Minibinder design against a nucleoside-diphosphate sugar epimerase

The target is a nucleoside-diphosphate sugar epimerase from Bacillota.

Target sequence: MSMPNIPDISPAISIDRDDVINLLLASIALEEIGLAHIINAEGEKIQFAIQNLNDAPSPPPTAAELILKINSSVNDTLAAAIKKELLLDQKLKQVIDLLKDDSND

Starting binder sequence: NENIELQKELIEEIKELHDESKKIWEKVAKESGTEAMKEIEKKINERNESTLELLEEALEEYEKLLQ

Folding the sequences together gives this model.
Amino acid sequence: MSMPNIPDISPAISIDRDDVINLLLASIALEEIGLAHIINAEGEKIQFAIQNLNDAPSPPPTAAELILKINSSVNDTLAAAIKKELLLDQKLKQVIDLLKDDSND
Amino acid sequence: NENIELQKELIEEIKELHDESKKIWEKVAKESGTEAMKEIEKKINERNESTLELLEEALEEYEKLLQ
Repeated sequence: MSMPNIPDISPAISIDRDDVINLLLASIALEEIGLAHIINAEGEKIQFAIQNLNDAPSPPPTAAELILKINSSVNDTLAAAIKKELLLDQKLKQVIDLLKDDSND
Repeated sequence: NENIELQKELIEEIKELHDESKKIWEKVAKESGTEAMKEIEKKINERNESTLELLEEALEEYEKLLQ
């Protein structure tokens, strides 16, 4: 059985070291942008809760309790986001080290 | 109260991480030198600044509400 006569173009997407590094950098950037969107949504949750309270003609007696619950949930999400951002920064530093080590190897 | 103080601490920590991330992305833009990486640096910094402004605004509105 002969292999398909596709020219050896599968290696035409040869994985160059610089291409791998750039792909890693782009991936980290996408994760950081996604994280910023999550953090932004948490700020919007607080603003929406306050807007709904201000728009109510007679705020219910549980309004403060609901806002505290929303704020607590936001704080949990922000704490998780901080941990992820720290890990992304560490990955980015490792990728920068690969850029510098290229001149030594 | 305690939740507000925690939220302030978390926002300050995010500020510090954004400043560190900004320095790292400046280095990436210099070392790579490509226009794509310079554009990515710009977009990340713009998003981080916008996000931080929104968080600070939301906290100020929350503090006014609870006085």

All structures and outcomes here were predicted computationally, and none has been tested by experiment.

1. L54->E + A58->I was inferior to the starting binder by the score. On the binder's second helix, L54 had rested against target N40, G43 and E44, and A58 against target G43 and I46. The variant could not be placed reliably on the target. Glutamate may have been repelled by target E44, or isoleucine may have been too bulky opposite the glycine, but the two effects were not separated.

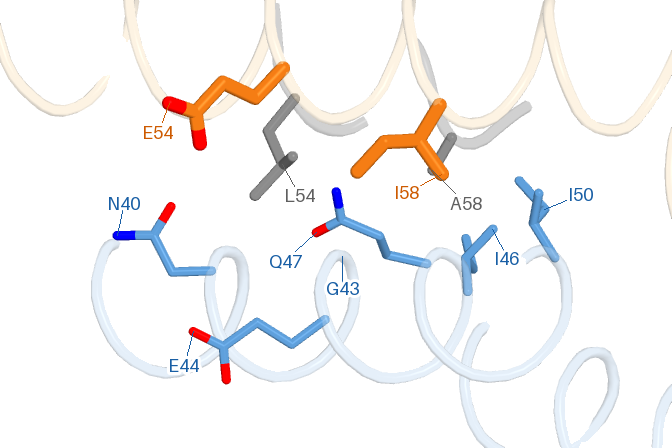
L54->E + A58->I near target N40, G43, E44 and I46, with old side chains in gray, new ones in orange and target residues in blue. In every panel, a dashed line is a polar contact in that particular model; the text counts only contacts that most of the models share.

2. A58->N + Y62->F was computed to be unfavorable, and its binding geometry was uncertain. Asparagine put a larger, polar group where alanine had fitted against target G43 and I46. Phenylalanine removed the hydroxyl from binder Y62, which had lain against target I67 and N71. Either replacement could have been responsible.

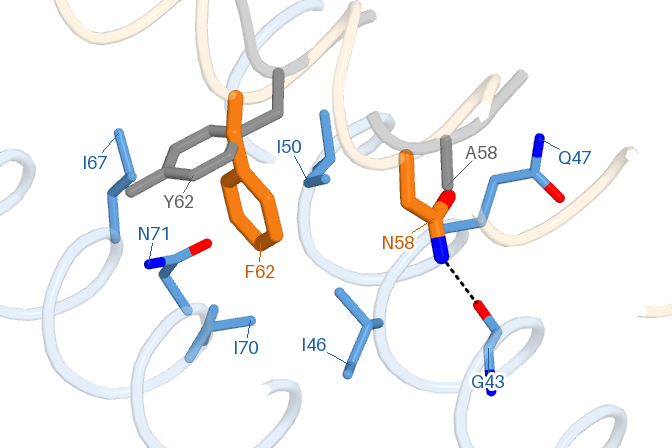
A58->N + Y62->F beside target G43, I46, I67 and N71.

3. By the score, L54->F + E61->K was inferior to the parent sequence. It put a rigid ring in place of the leucine facing target N40, G43 and E44, and reversed the charge of a second-helix residue that only grazed target Q47 and I50. No dependable model of the complex emerged, so crowding by the ring remained just one possible cause.

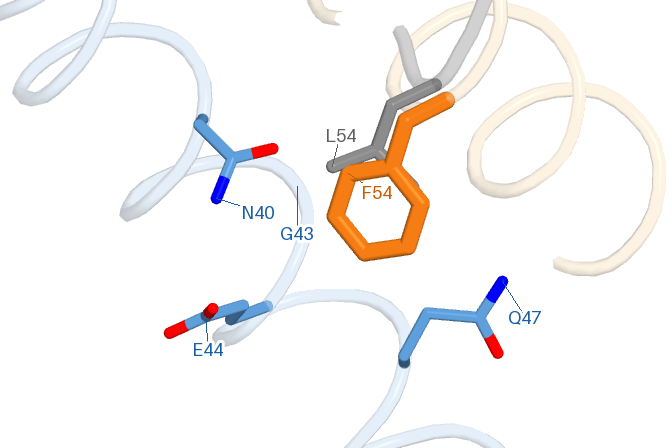
L54->F with target N40, G43, E44 and Q47.

4. The combination L10->R + I24->F was computed to be unfavorable. Both positions lay on the binder's first helix, L10 against target N75, L78, A79 and I82, and I24 against target D89, L92 and K93. The new contacts could not be established. Burying a charge in the largely nonpolar patch around L10 would probably be costly, though the phenylalanine may also have fitted poorly.

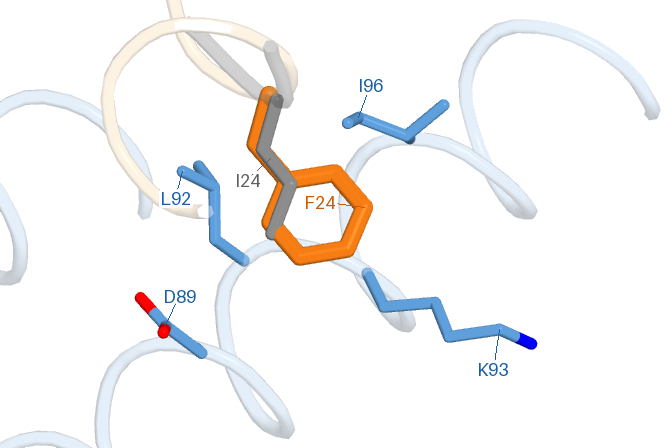
I24->F with target D89, L92, K93 and I96.

5. L17->H + L54->S gave a design that was inferior by the score and had no well-defined placement. Binder L17 had covered target I82, E85 and L86, while L54 had covered the area around target G43. Both replacements exchanged leucine for something more polar, plausibly weakening the hydrophobic packing of either helix or both.

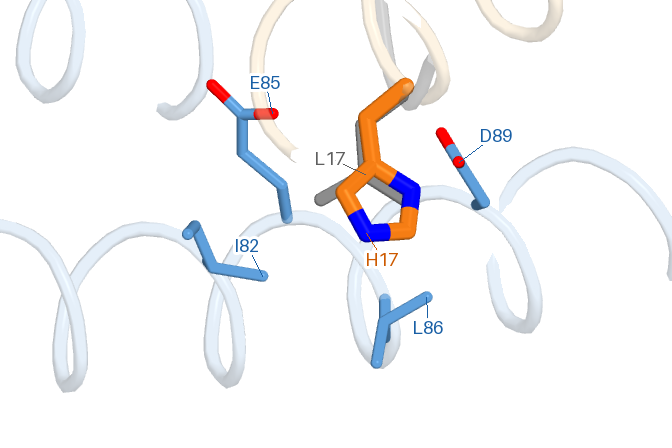
L17->H facing target I82, E85, L86 and D89.

6. K30->E alone was computed to be unfavorable. Binder K30, late in the first helix, had made no consistent contact with the target, and the variant's position was uncertain. The contacts did not explain this result.

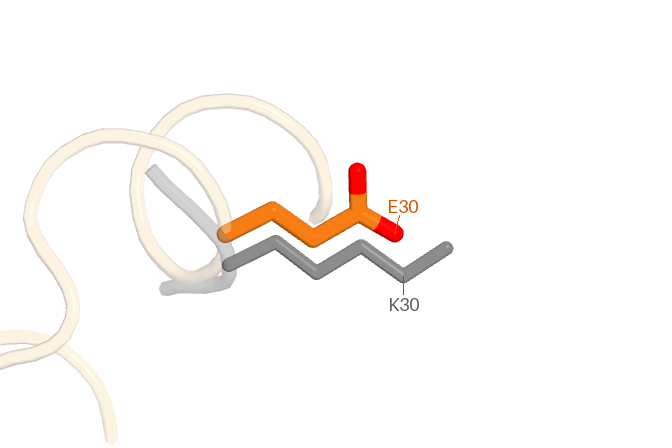
K30->E, with no target residue close enough to be drawn.

7. The replacement Y62->D was inferior by the score. It removed the ring that had lain against target I67 and N71, and the complex was not predicted with confidence. Aspartate may have been too short to pack there or to reach a hydrogen-bond partner, and it is also a poor helix former.

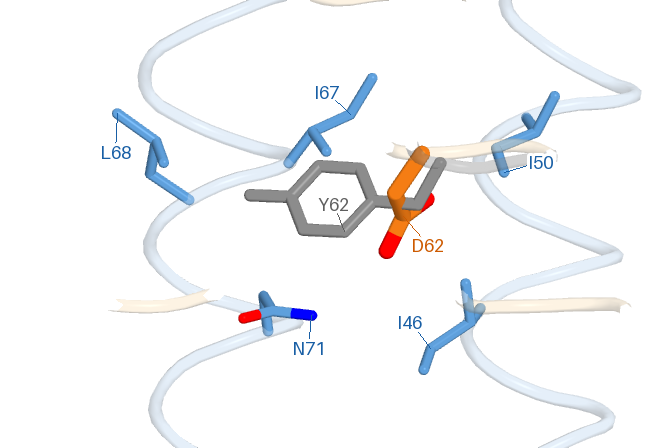
Y62->D overlaid on the parent's pose, near target I46, I67 and N71.

8. E31->F left the score essentially unchanged, and it was not kept. Binder E31, at the end of the first helix, had only brushed target L99 and K100. The modelled complex gave no trustworthy position for the phenylalanine, so there was no sign that a large hydrophobic group could make use of this edge.

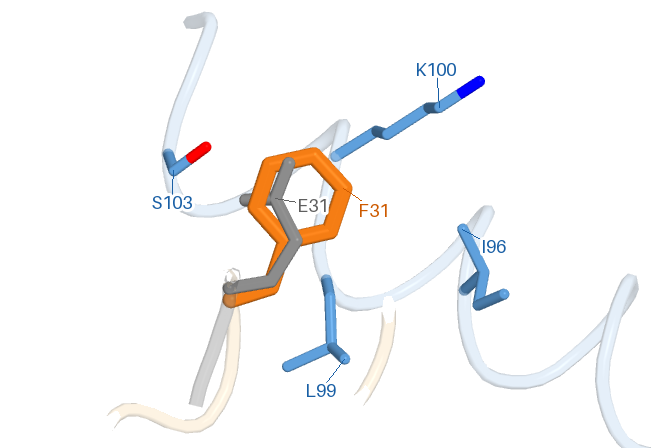
E31->F near target I96, L99 and K100.

9. E16->K + Y62->E was computed to be favorable and became the parent sequence. Binder position 16 had no persistent target contact as either glutamate or lysine. At position 62, the tyrosine's packing against target I67 and N71 gave way to a glutamate that lay against target I46 and hydrogen-bonded to N71. Nearby, binder L66 gained contact with target A64 and L68, while binder L65 lost contact with target L53. Glutamate is one methylene longer than aspartate, which may have let it reach N71 where design 7 perhaps could not. However, neither replacement was tried alone, so the gain belonged to the pair.

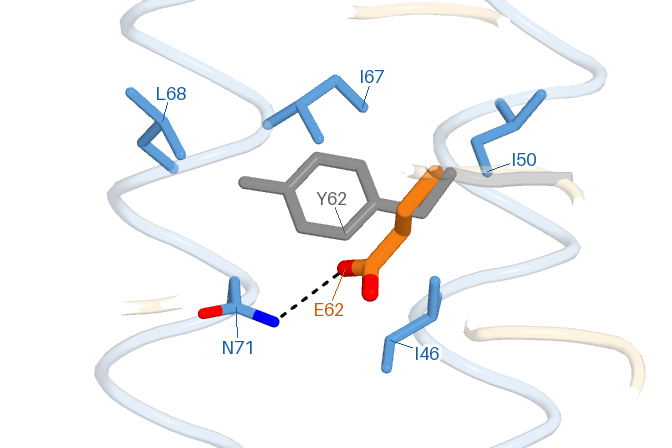
Y62->E among target I46, I67, L68 and N71.

10. Against the new parent sequence, I40->L was inferior by the score. Binder I40, early in the second helix, had made only marginal contact with target A29, and the leucine variant could not be positioned with any certainty. So little contact offered no clear explanation for the loss.

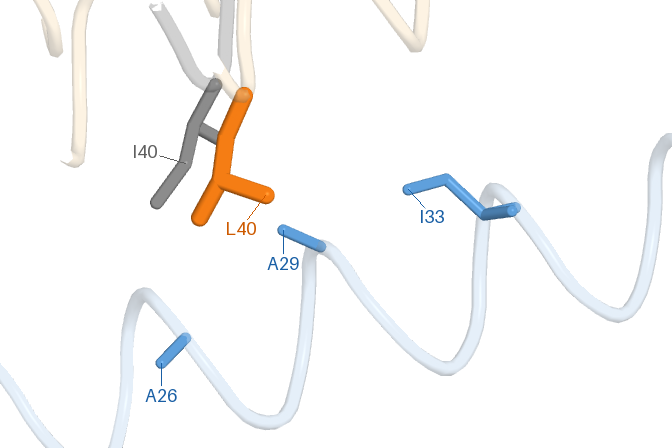
I40->L near target A26, A29 and I33.

11. N1->W was computed to be strongly unfavorable. The binder's first residue, just outside the helix, had been in light contact with target L68. A large indole might be expected to suit a leucine neighbor, but no reliable arrangement of the two chains was found. The original contact was too slight to account for the size of the drop.

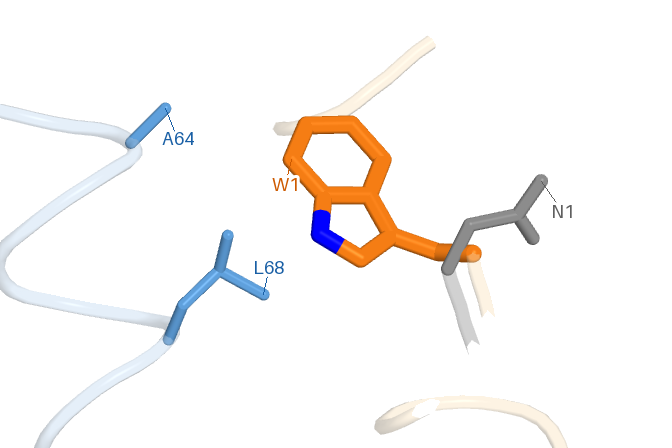
N1->W near target A64 and L68.

12. The design carrying I14->V was inferior by the score, and its placement was doubtful. Binder I14 had packed from the first helix onto target L78 and I82. Valine keeps the branched shape but is one carbon shorter, so it may have left a gap in this hydrophobic patch.

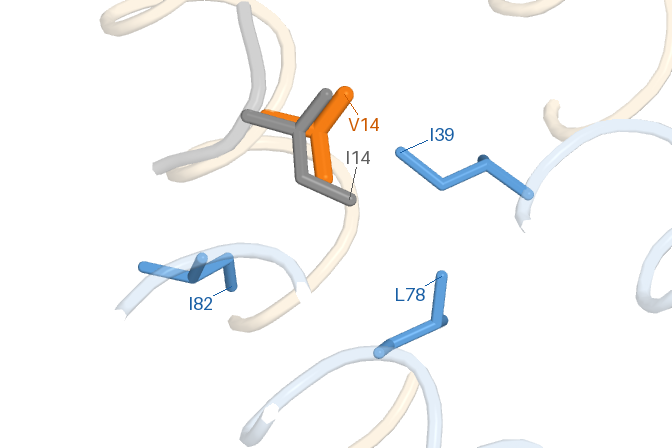
I14->V facing target I39, L78 and I82.

13. By the score, L10->Y was far inferior to the parent sequence. Leucine had nestled among target N75, L78, A79 and I82, whereas the tyrosine variant had no credible docked structure. Together with the arginine in design 4, this suggested that the site has little tolerance for a longer side chain with a polar tip.

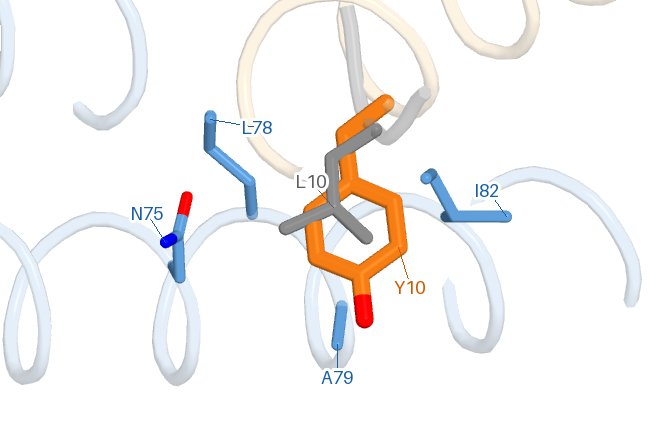
L10->Y among target N75, L78, A79 and I82.

14. I24->L was computed to be strongly favorable and was carried forward. The leucine kept the isoleucine's contacts with target D89, L92 and K93 and also reached target I96. The two side chains are the same size, but leucine branches farther from the backbone, which probably let it fit this surface better. Its greater preference for helices may have helped too. Phenylalanine here, in design 4, had brought no gain, although the accompanying replacement obscured its effect.

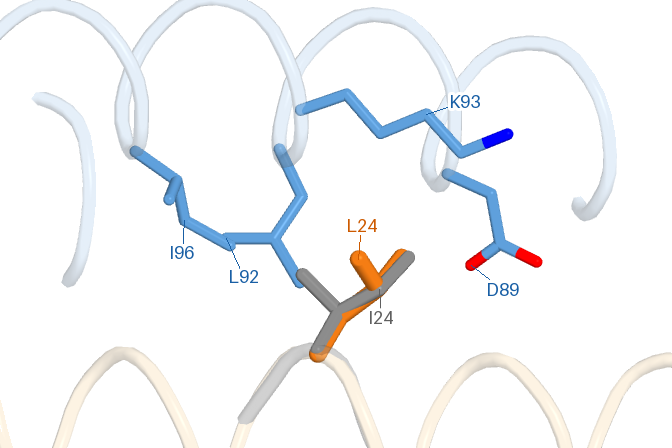
I24->L against target D89, L92, K93 and I96.

15. With L65->F, the design was superior by the score and became the parent sequence. Near the end of the binder's second helix, L65 had been packing only against target I67. Phenylalanine kept that contact, restored the one with target L53 and added target N54 and A63. The broad ring apparently spanned a mostly nonpolar surface that leucine had covered only in part.

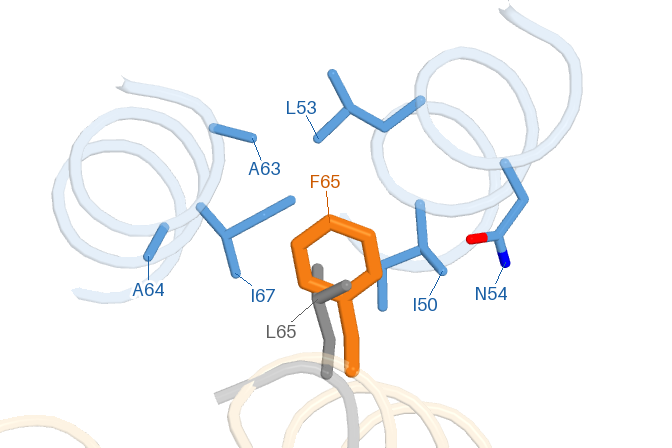
L65->F against target L53, N54, A63 and I67.

16. N48->H was computed to be about neutral and was not adopted. In the middle of the binder's second helix, asparagine had made glancing contact with target A36, and histidine made similarly faint contact with target E32. Elsewhere, binder L17 lost its packing against target E85. Neither residue at position 48 appeared to contribute much to the interface.

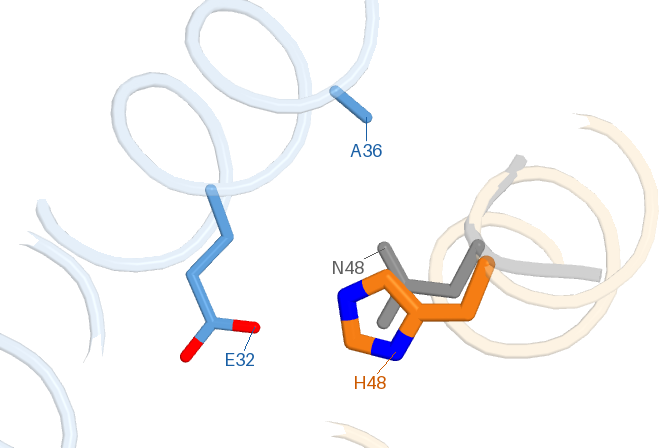
N48->H near target E32 and A36.

The best design overall was design 15, which carried E16->K + I24->L + Y62->E + L65->F. It was far superior to the starting binder by the score, and its interface was predicted with confidence.

Final binder sequence: NENIELQKELIEEIKKLHDESKKLWEKVAKESGTEAMKEIEKKINERNESTLELLEEALEEEEKFLQ

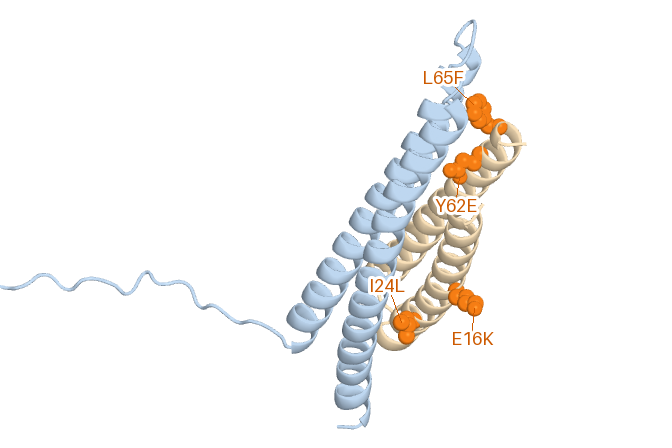
The final complex, with the target in pale blue, the binder in pale orange and the side chains that differ from the start as orange spheres.

The predictions favored a binder that laid two helices along the target's helices, with closely fitted hydrophobic side chains. On the binder's first helix, L10, I14 and L17 covered the patch formed by target L78, A79, I82 and L86. Farther along, binder L24, W25 and V28 covered target L25, I28, A29, L92 and I96. Shape mattered here, with leucine preferred to tyrosine at 10, isoleucine to valine at 14, and leucine to isoleucine at 24.

On the second helix, binder I44 met target A29 and I33, and binder L55 met target I39 and L78. Binder L54 and the small A58 faced target G43 and were best left alone, though they were only changed in pairs of replacements. An aromatic ring was favored at binder position 65, against target L53, A63 and I67. Glutamate at 62, introduced together with lysine at 16, supplied a hydrogen bond to target N71.

Other polar contacts in the final model were never varied: binder Q7 with target N71 and N75, binder S21 and W25 with target E32, binder R47 with target H37, and a salt bridge from binder E20 to target K93.

The predictions argued against bulky or polar groups at binder position 10, a shorter side chain at 14 and aspartate at 62. Aromatic residues at the lightly touching positions 1, 31 and 48 brought no benefit, and tryptophan at 1 was strongly disfavored. Even positions with little or no contact, such as 30 and 40, could not be assumed free to change.